Client: The target is a Peptidase M15B domain-containing protein from Pseudomonadota. How does my starting minibinder sit on it?

Target sequence: MSEFNLYKERIQKLHVSLGIPKEYLEHSKQLLCVEPTQLVSTEPDFYGRRQRLTPEAFDAWSNMKQSAINDGVTVFLISAFRDAQYQHDLIARKIGEGRSLEQILRVNAAPGFSEHHTGRAVDLGTHDCDALEEAFEQTDAFVWLKRNAKSFGFVMSYPRGNAAGFAYEPWHWCFESPATEKEI

Starting design: MTDKEIRKILRIIMKPIYIRIIAVERYLAKHGEDNKEAQEILKELEEEYDALEKVAKAYPPEPIN

The predicted pose of the binder on its target:
Amino acid sequence: MSEFNLYKERIQKLHVSLGIPKEYLEHSKQLLCVEPTQLVSTEPDFYGRRQRLTPEAFDAWSNMKQSAINDGVTVFLISAFRDAQYQHDLIARKIGEGRSLEQILRVNAAPGFSEHHTGRAVDLGTHDCDALEEAFEQTDAFVWLKRNAKSFGFVMSYPRGNAAGFAYEPWHWCFESPATEKEI
Amino acid sequence: MTDKEIRKILRIIMKPIYIRIIAVERYLAKHGEDNKEAQEILKELEEEYDALEKVAKAYPPEPIN
Repeated sequence: MSEFNLYKERIQKLHVSLGIPKEYLEHSKQLLCVEPTQLVSTEPDFYGRRQRLTPEAFDAWSNMKQSAINDGVTVFLISAFRDAQYQHDLIARKIGEGRSLEQILRVNAAPGFSEHHTGRAVDLGTHDCDALEEAFEQTDAFVWLKRNAKSFGFVMSYPRGNAAGFAYEPWHWCFESPATEKEI
Repeated sequence: MTDKEIRKILRIIMKPIYIRIIAVERYLAKHGEDNKEAQEILKELEEEYDALEKVAKAYPPEPIN
């Protein structure tokens, strides 16, 4: 059985465990996010936690952060890699706290459907903004990212009206490989 | 109090301190970094901010997506 099919089977088991309908995996409008084979530790995030990224995403992030520093702009990690089991455990905890699955899935991607599973996505913050809030778009960090992030291979995955149907996430940026960055 | 409420209170306190740090840093860059009074103000502001930041580090946000 292919590694991809084994991954899909693991995701399906996690979905069943949470009460997510069996057909979710095949019918979701959101893209299945495959976990990487290699990860490296980053610098500590704002909270002192080491995060993980693919080697290529970490190099790109490190270059981007240094360029922001050179321009006098503060940007730091809030979060990065999360595996599918982590996503399951997060949702299970919220269910145990009495939240409905429907409400949880409006805020948290189902296991397998978080872009953070790829090891290429970062949630970014700056000193004058609450973490993971839309107010991030009003910061100098966001202005800098809008101007500069693409040159480092990062795109904002969830602009207003995004195809995945997620809420607007100005803090969420994802490294794309050079082969996927071709313009039409 | 919830962790979210604590984070909000911390940022209410920390944001004006951060803004003042940036203003003093800009002043020093423009008018010379050897101004003793401005350097003392900056040091005090940084000490206050650093103390609050240590507390803030205990309250990471809930993940989104």

Consultant: The binder has two helices and a tail, and the prediction finds no reliable placement for it. Every structure and change in binding here is computed rather than measured.

Client: What does arginine 7 to glutamate do?

Consultant: Computed binding goes down. This reverses a charge in the first helix, but neither version docks convincingly, so contacts cannot explain the drop.

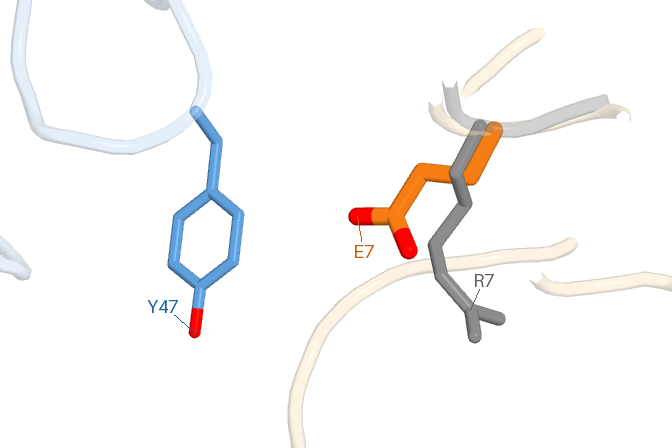
Arginine 7 to glutamate near target Tyr47, with the old side chain gray, the new one orange and target residues blue. In every panel, a dashed line is a polar contact in that particular model; only those that persist from model to model count as bonds in the text.

Client: And glutamate 53 to proline?

Consultant: Predicted binding is reduced, again without a dependable pose. Proline may disrupt the second helix, since it lacks a backbone amide hydrogen.

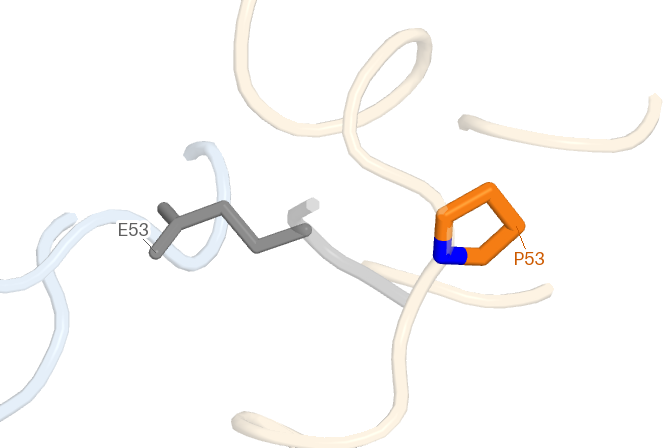
Glutamate 53 to proline, with no target residue close enough to draw.

Client: Arginine 11 to glutamine, with glutamate 53 to methionine?

Consultant: Predicted affinity is about the same. Each helix loses a charge, and the placement stays uncertain.

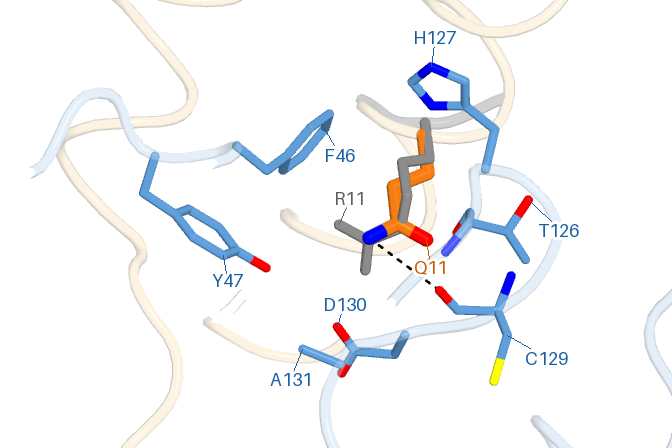
Arginine 11 to glutamine, with target residues including Phe46, Tyr47 and Asp130.

Client: Tyrosine 59 to phenylalanine, with proline 61 to alanine?

Consultant: Predicted binding is essentially unchanged. Removing a hydroxyl at the second helix's end and a rigid ring from the tail does not settle the binder.

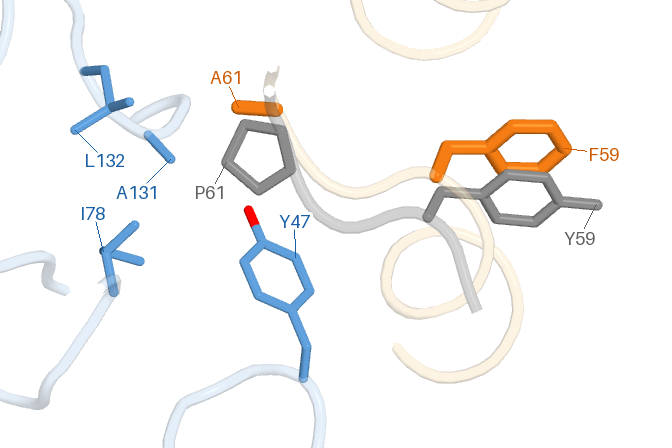
Tyrosine 59 to phenylalanine and proline 61 to alanine, with target Tyr47, Ile78, Ala131 and Leu132.

Client: Arginine 7 to glutamate, tyrosine 18 to phenylalanine and glutamate 62 to aspartate together?

Consultant: The modelled interaction gets weaker, and the pose remains unresolved. Glu7 was unfavorable alone, so it may be responsible.

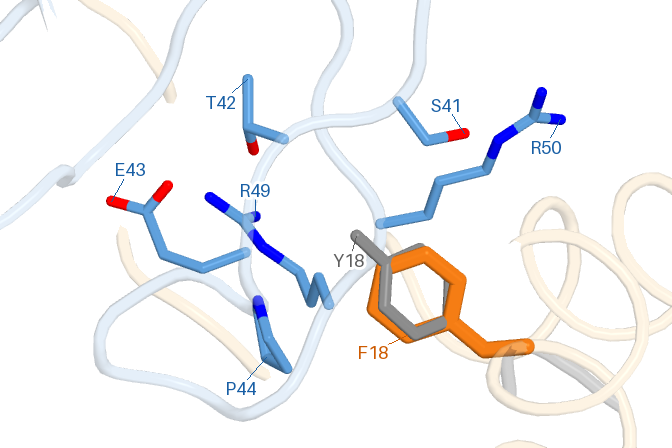
Tyrosine 18 to phenylalanine, with target residues including Pro44 and Arg50.

Client: Tyrosine 49 and glutamate 53, both to leucine?

Consultant: Computed binding hardly moves. A greasier second helix still finds no definite site.

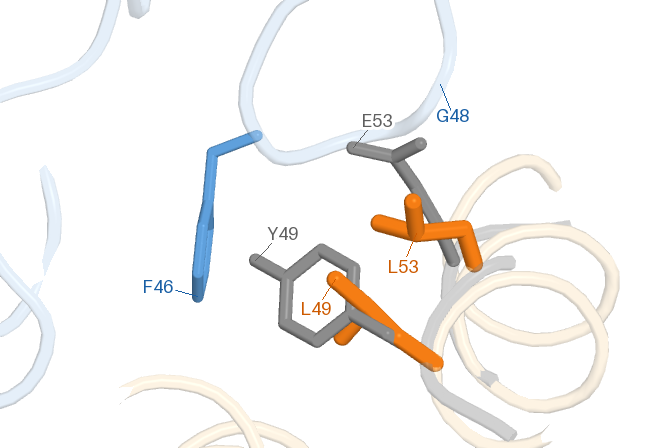
Tyrosine 49 and glutamate 53 to leucine, with target Phe46 and Gly48.

Client: Tyrosine 18 to glutamate?

Consultant: Predicted affinity stays level. Trading this first-helix ring for an acid leaves the placement in doubt, and the starting design remains the current lead.

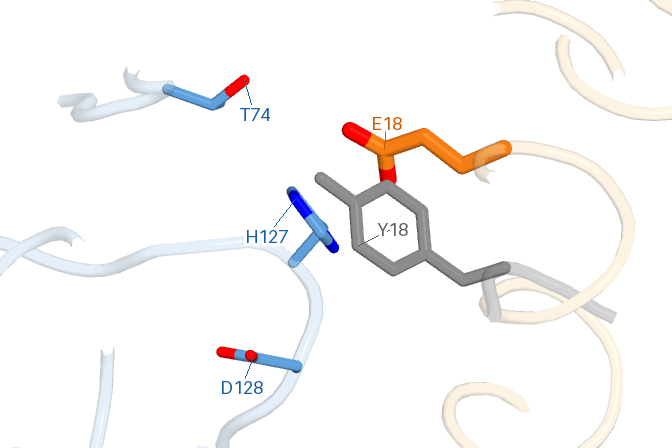
Tyrosine 18 to glutamate, with target Thr74, His127 and Asp128.

Client: What about lysine 15 to phenylalanine, isoleucine 64 to threonine and asparagine 65 to glycine?

Consultant: Computed binding goes up sharply, and this variant becomes the current lead. A definite pose appears, with Phe15 in the first helix resting against the target's Pro44, Phe46 and Gly48. In the tail, Thr64 lies against target Trp171 and hydrogen-bonds to it, while its backbone bonds to target Arg82. The backbone of Gly65 hydrogen-bonds to the target's Arg82, Ser114, Glu169 and Val107.

A ring plausibly suits that nonpolar patch better than lysine, and glycine may let the chain end tuck in. The replacements arrive together, so none gets sole credit.

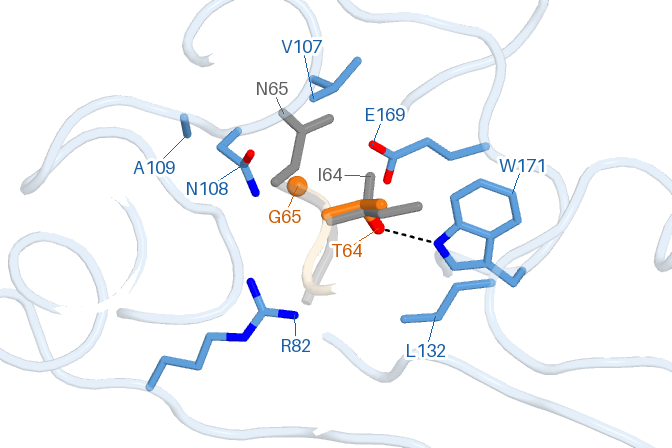
Isoleucine 64 to threonine and asparagine 65 to glycine, with target residues including Arg82, Val107, Glu169 and Trp171.

Client: Methionine 14 to leucine, glutamate 46 to asparagine and aspartate 50 to serine?

Consultant: Predicted affinity is much lower. The pose shifts, and Leu14 touches target Phe46, whereas methionine touched Gly48. Binder position 46 has no lasting contact either way. Ser50 loses the salt bridge that aspartate made with target Arg50, and binder Tyr49 loses its hydrogen bond to the target's Gly48 backbone. The missing acid is a plausible cause, though not an isolated one.

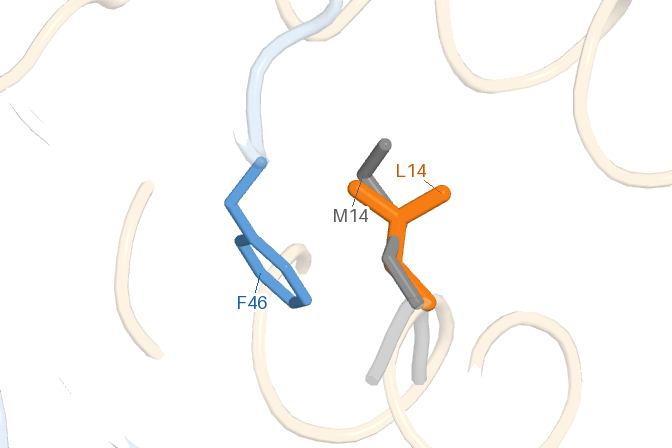
Methionine 14 to leucine, with target Phe46.

Client: Lysine 4 to serine, aspartate 50 to asparagine and proline 60 to methionine?

Consultant: The modelled interaction gets far weaker, and the binder no longer docks reliably. In the current lead, Lys4 pairs with target Asp130 and Asp50 with target Arg50, while Pro60 only grazes the surface. Neutral replacements cannot form those salt bridges, which may explain the loss.

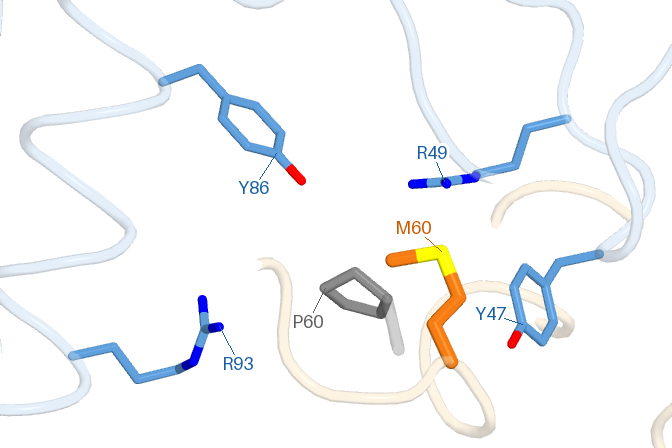
Proline 60 to methionine, with target Tyr47, Arg49, Tyr86 and Arg93.

Client: Tyrosine 27 to phenylalanine, with lysine 57 to aspartate?

Consultant: Predicted binding is improved, and both replacements carry forward. Lys57 in the second helix lay against target Arg49, positive beside positive. Asp57 forms a salt bridge with that arginine and touches target Tyr86. Binder position 27 has no persistent target contact before or after, so the charge reversal is the likelier cause.

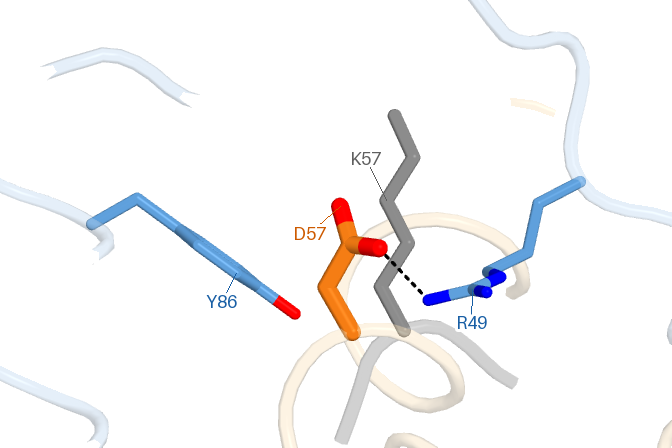
Lysine 57 to aspartate, with target Arg49 and Tyr86.

Client: Glutamate 46 to asparagine, with proline 60 to alanine?

Consultant: Predicted affinity is higher, making this the current lead. Asn46 hydrogen-bonds to target Arg50, where glutamate had no stable partner. Ala60 settles against target Tyr47, whereas proline only brushed Arg49 and other nearby residues. The pose shifts too, bringing binder Pro61 against target Ala131. Alanine may free the start of the tail, but either replacement could matter. Asn46 also appeared in a much poorer variant, so it is no guarantee.

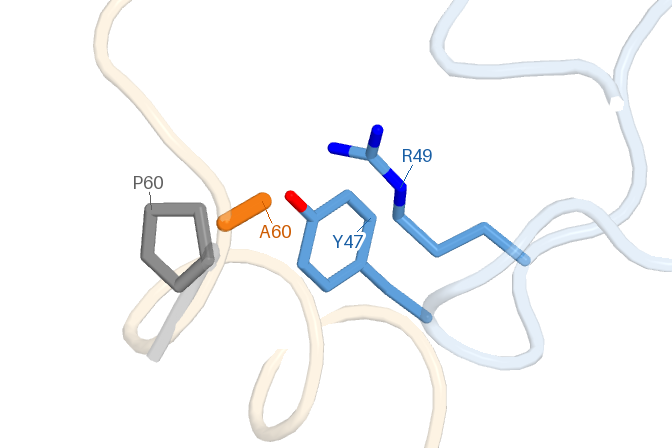
Proline 60 to alanine, with target Tyr47 and Arg49.

Client: Arginine 7 to glutamine, glutamate 53 to arginine and alanine 56 to valine?

Consultant: Computed binding goes down steeply. Gln7 keeps arginine's contact with target Tyr47, and Val56 presses on target Arg49, which alanine only skimmed. Arg53 gives up glutamate's salt bridge with target Arg50 and puts positive charge beside Arg49. Binder Asp50 loses its salt bridge as well. Repulsion from the target's arginines is a reasonable inference, though the other replacements may contribute.

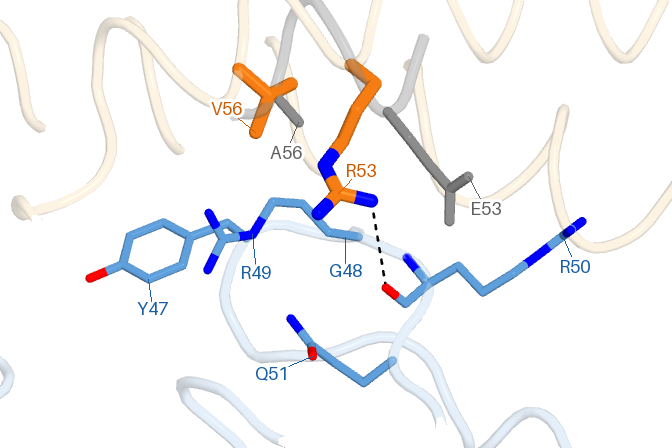
Glutamate 53 to arginine and alanine 56 to valine, with target residues including Tyr47, Arg49 and Arg50.

Client: Glutamate 62 to aspartate on its own?

Consultant: Predicted binding is about the same, so the current lead stands. In the tail, Glu62 forms salt bridges with target Lys94 and Arg99, but sits near the like-charged Glu97. The shorter Asp62 pairs with target Arg93 instead and still touches Lys94. This mostly basic patch seems to accept either acid.

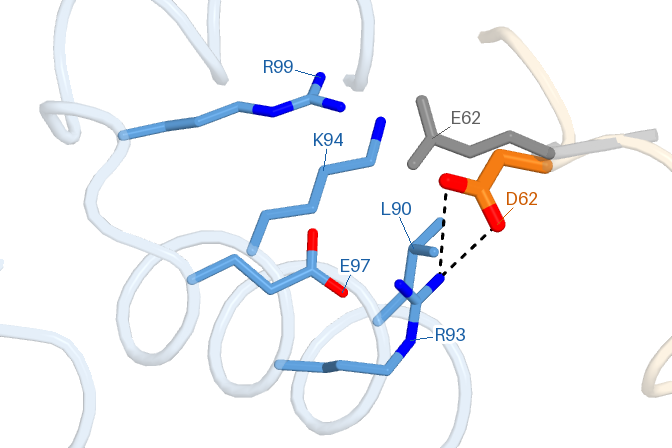
Glutamate 62 to aspartate, with target Leu90, Arg93, Lys94, Glu97 and Arg99.

Client: Tyrosine 18 to phenylalanine on its own?

Consultant: The modelled interaction gets stronger, and Phe18 joins the current lead. Both rings lie against target Pro44 and Arg50, and binder Ala56 now meets target Tyr47. The hydroxyl made no hydrogen bond to the target, so removing it may spare the cost of partly burying a polar group. This suggests that Phe18 was not the problem when it accompanied Glu7, although that variant had no settled pose.

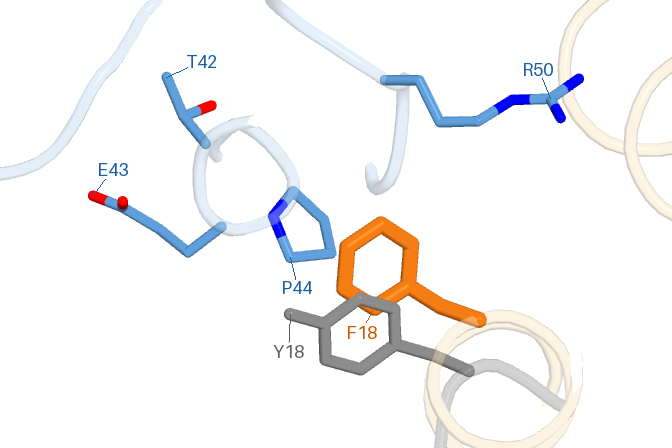
Tyrosine 18 to phenylalanine, with target Thr42, Glu43, Pro44 and Arg50.

Client: Proline 63 to asparagine?

Consultant: Predicted binding is reduced. Asn63 keeps proline's contact with target Leu90 and its backbone hydrogen bond to Asn108. It also touches target Arg82 and adds hydrogen bonds to Tyr86 and Lys94, while binder Ala56 leaves Tyr47. These contacts do not readily explain the drop. Perhaps proline's rigidity holds the tail in a useful shape.

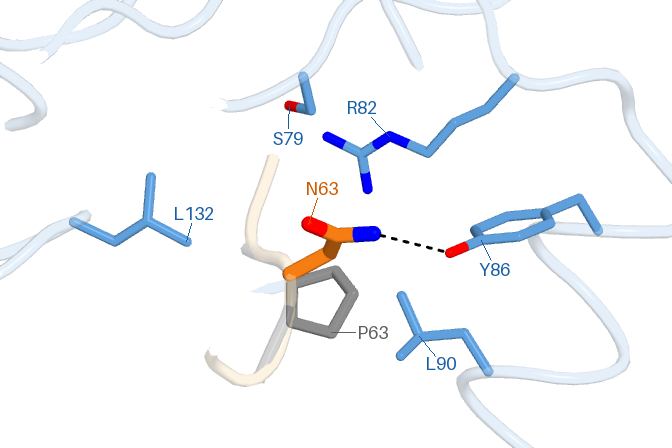
Proline 63 to asparagine, with target residues including Arg82, Tyr86 and Leu90.

Client: Lysine 4 to tyrosine, phenylalanine 15 to tyrosine and alanine 60 to glutamine?

Consultant: Predicted affinity is far lower. Tyr4 finds no regular partner, whereas lysine pairs with target Asp128 in the current lead. Tyr15 stays against target Pro44. Gln60 keeps the contact with target Tyr47 and adds a hydrogen bond to Arg49, but binder Ala56 slips off Tyr47. The lost salt bridge, the added hydroxyl or crowding at position 60 could each be involved.

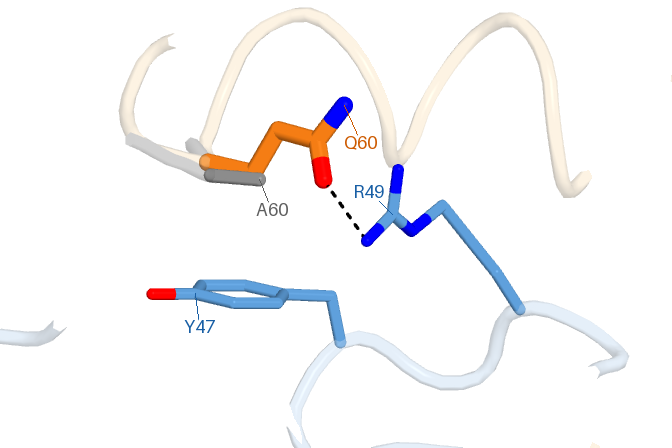
Alanine 60 to glutamine, with target Tyr47 and Arg49.

Client: Which design comes out best overall?

Consultant: The one carrying Phe15, Phe18, Phe27, Asn46, Asp57, Ala60, Thr64 and Gly65. Its computed binding is far above the starting design's, and its interface is predicted with confidence.

Final design: MTDKEIRKILRIIMFPIFIRIIAVERFLAKHGEDNKEAQEILKELNEEYDALEKVADAYAPEPTG

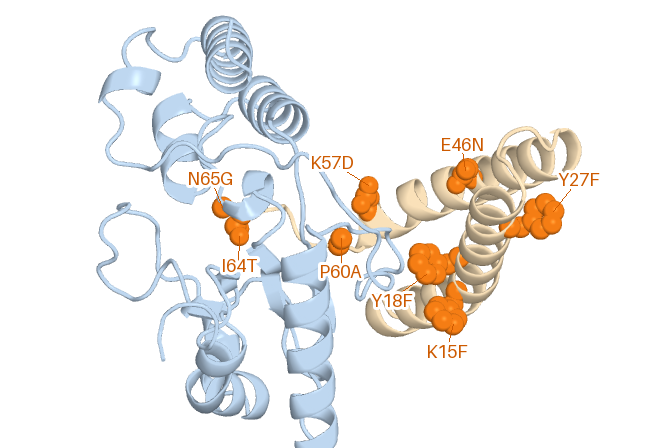
The whole final complex, with the target pale blue, the binder pale orange and side chains that differ from the start as orange spheres.

Client: So what does this target want from a binder?

Consultant: The predictions favor covering the target loop from Pro44 to Arg50 with both helices. The first supplies nonpolar side chains, with Met14 against target Gly48 and Phe15 and Phe18 against Pro44, while Lys4 reaches a target aspartate. The second supplies acids at 50, 53 and 57 for target Arg49 and Arg50, with Asn46 and Tyr49 adding hydrogen bonds.

In the tail, they favor a small Ala60 against target Tyr47, an acid at 62 and a rigid Pro63. Thr64 and Gly65 then hydrogen-bond around the target's Arg82, Val107 and Trp171.

They disfavor positive charge facing target Arg49, neutralizing binder Asp50, replacing Lys4 and enlarging position 60, though all of that evidence comes from combined replacements. Single replacements argue against tyrosine at 18, asparagine at 63 and, in the starting design, glutamate at 7 or proline at 53.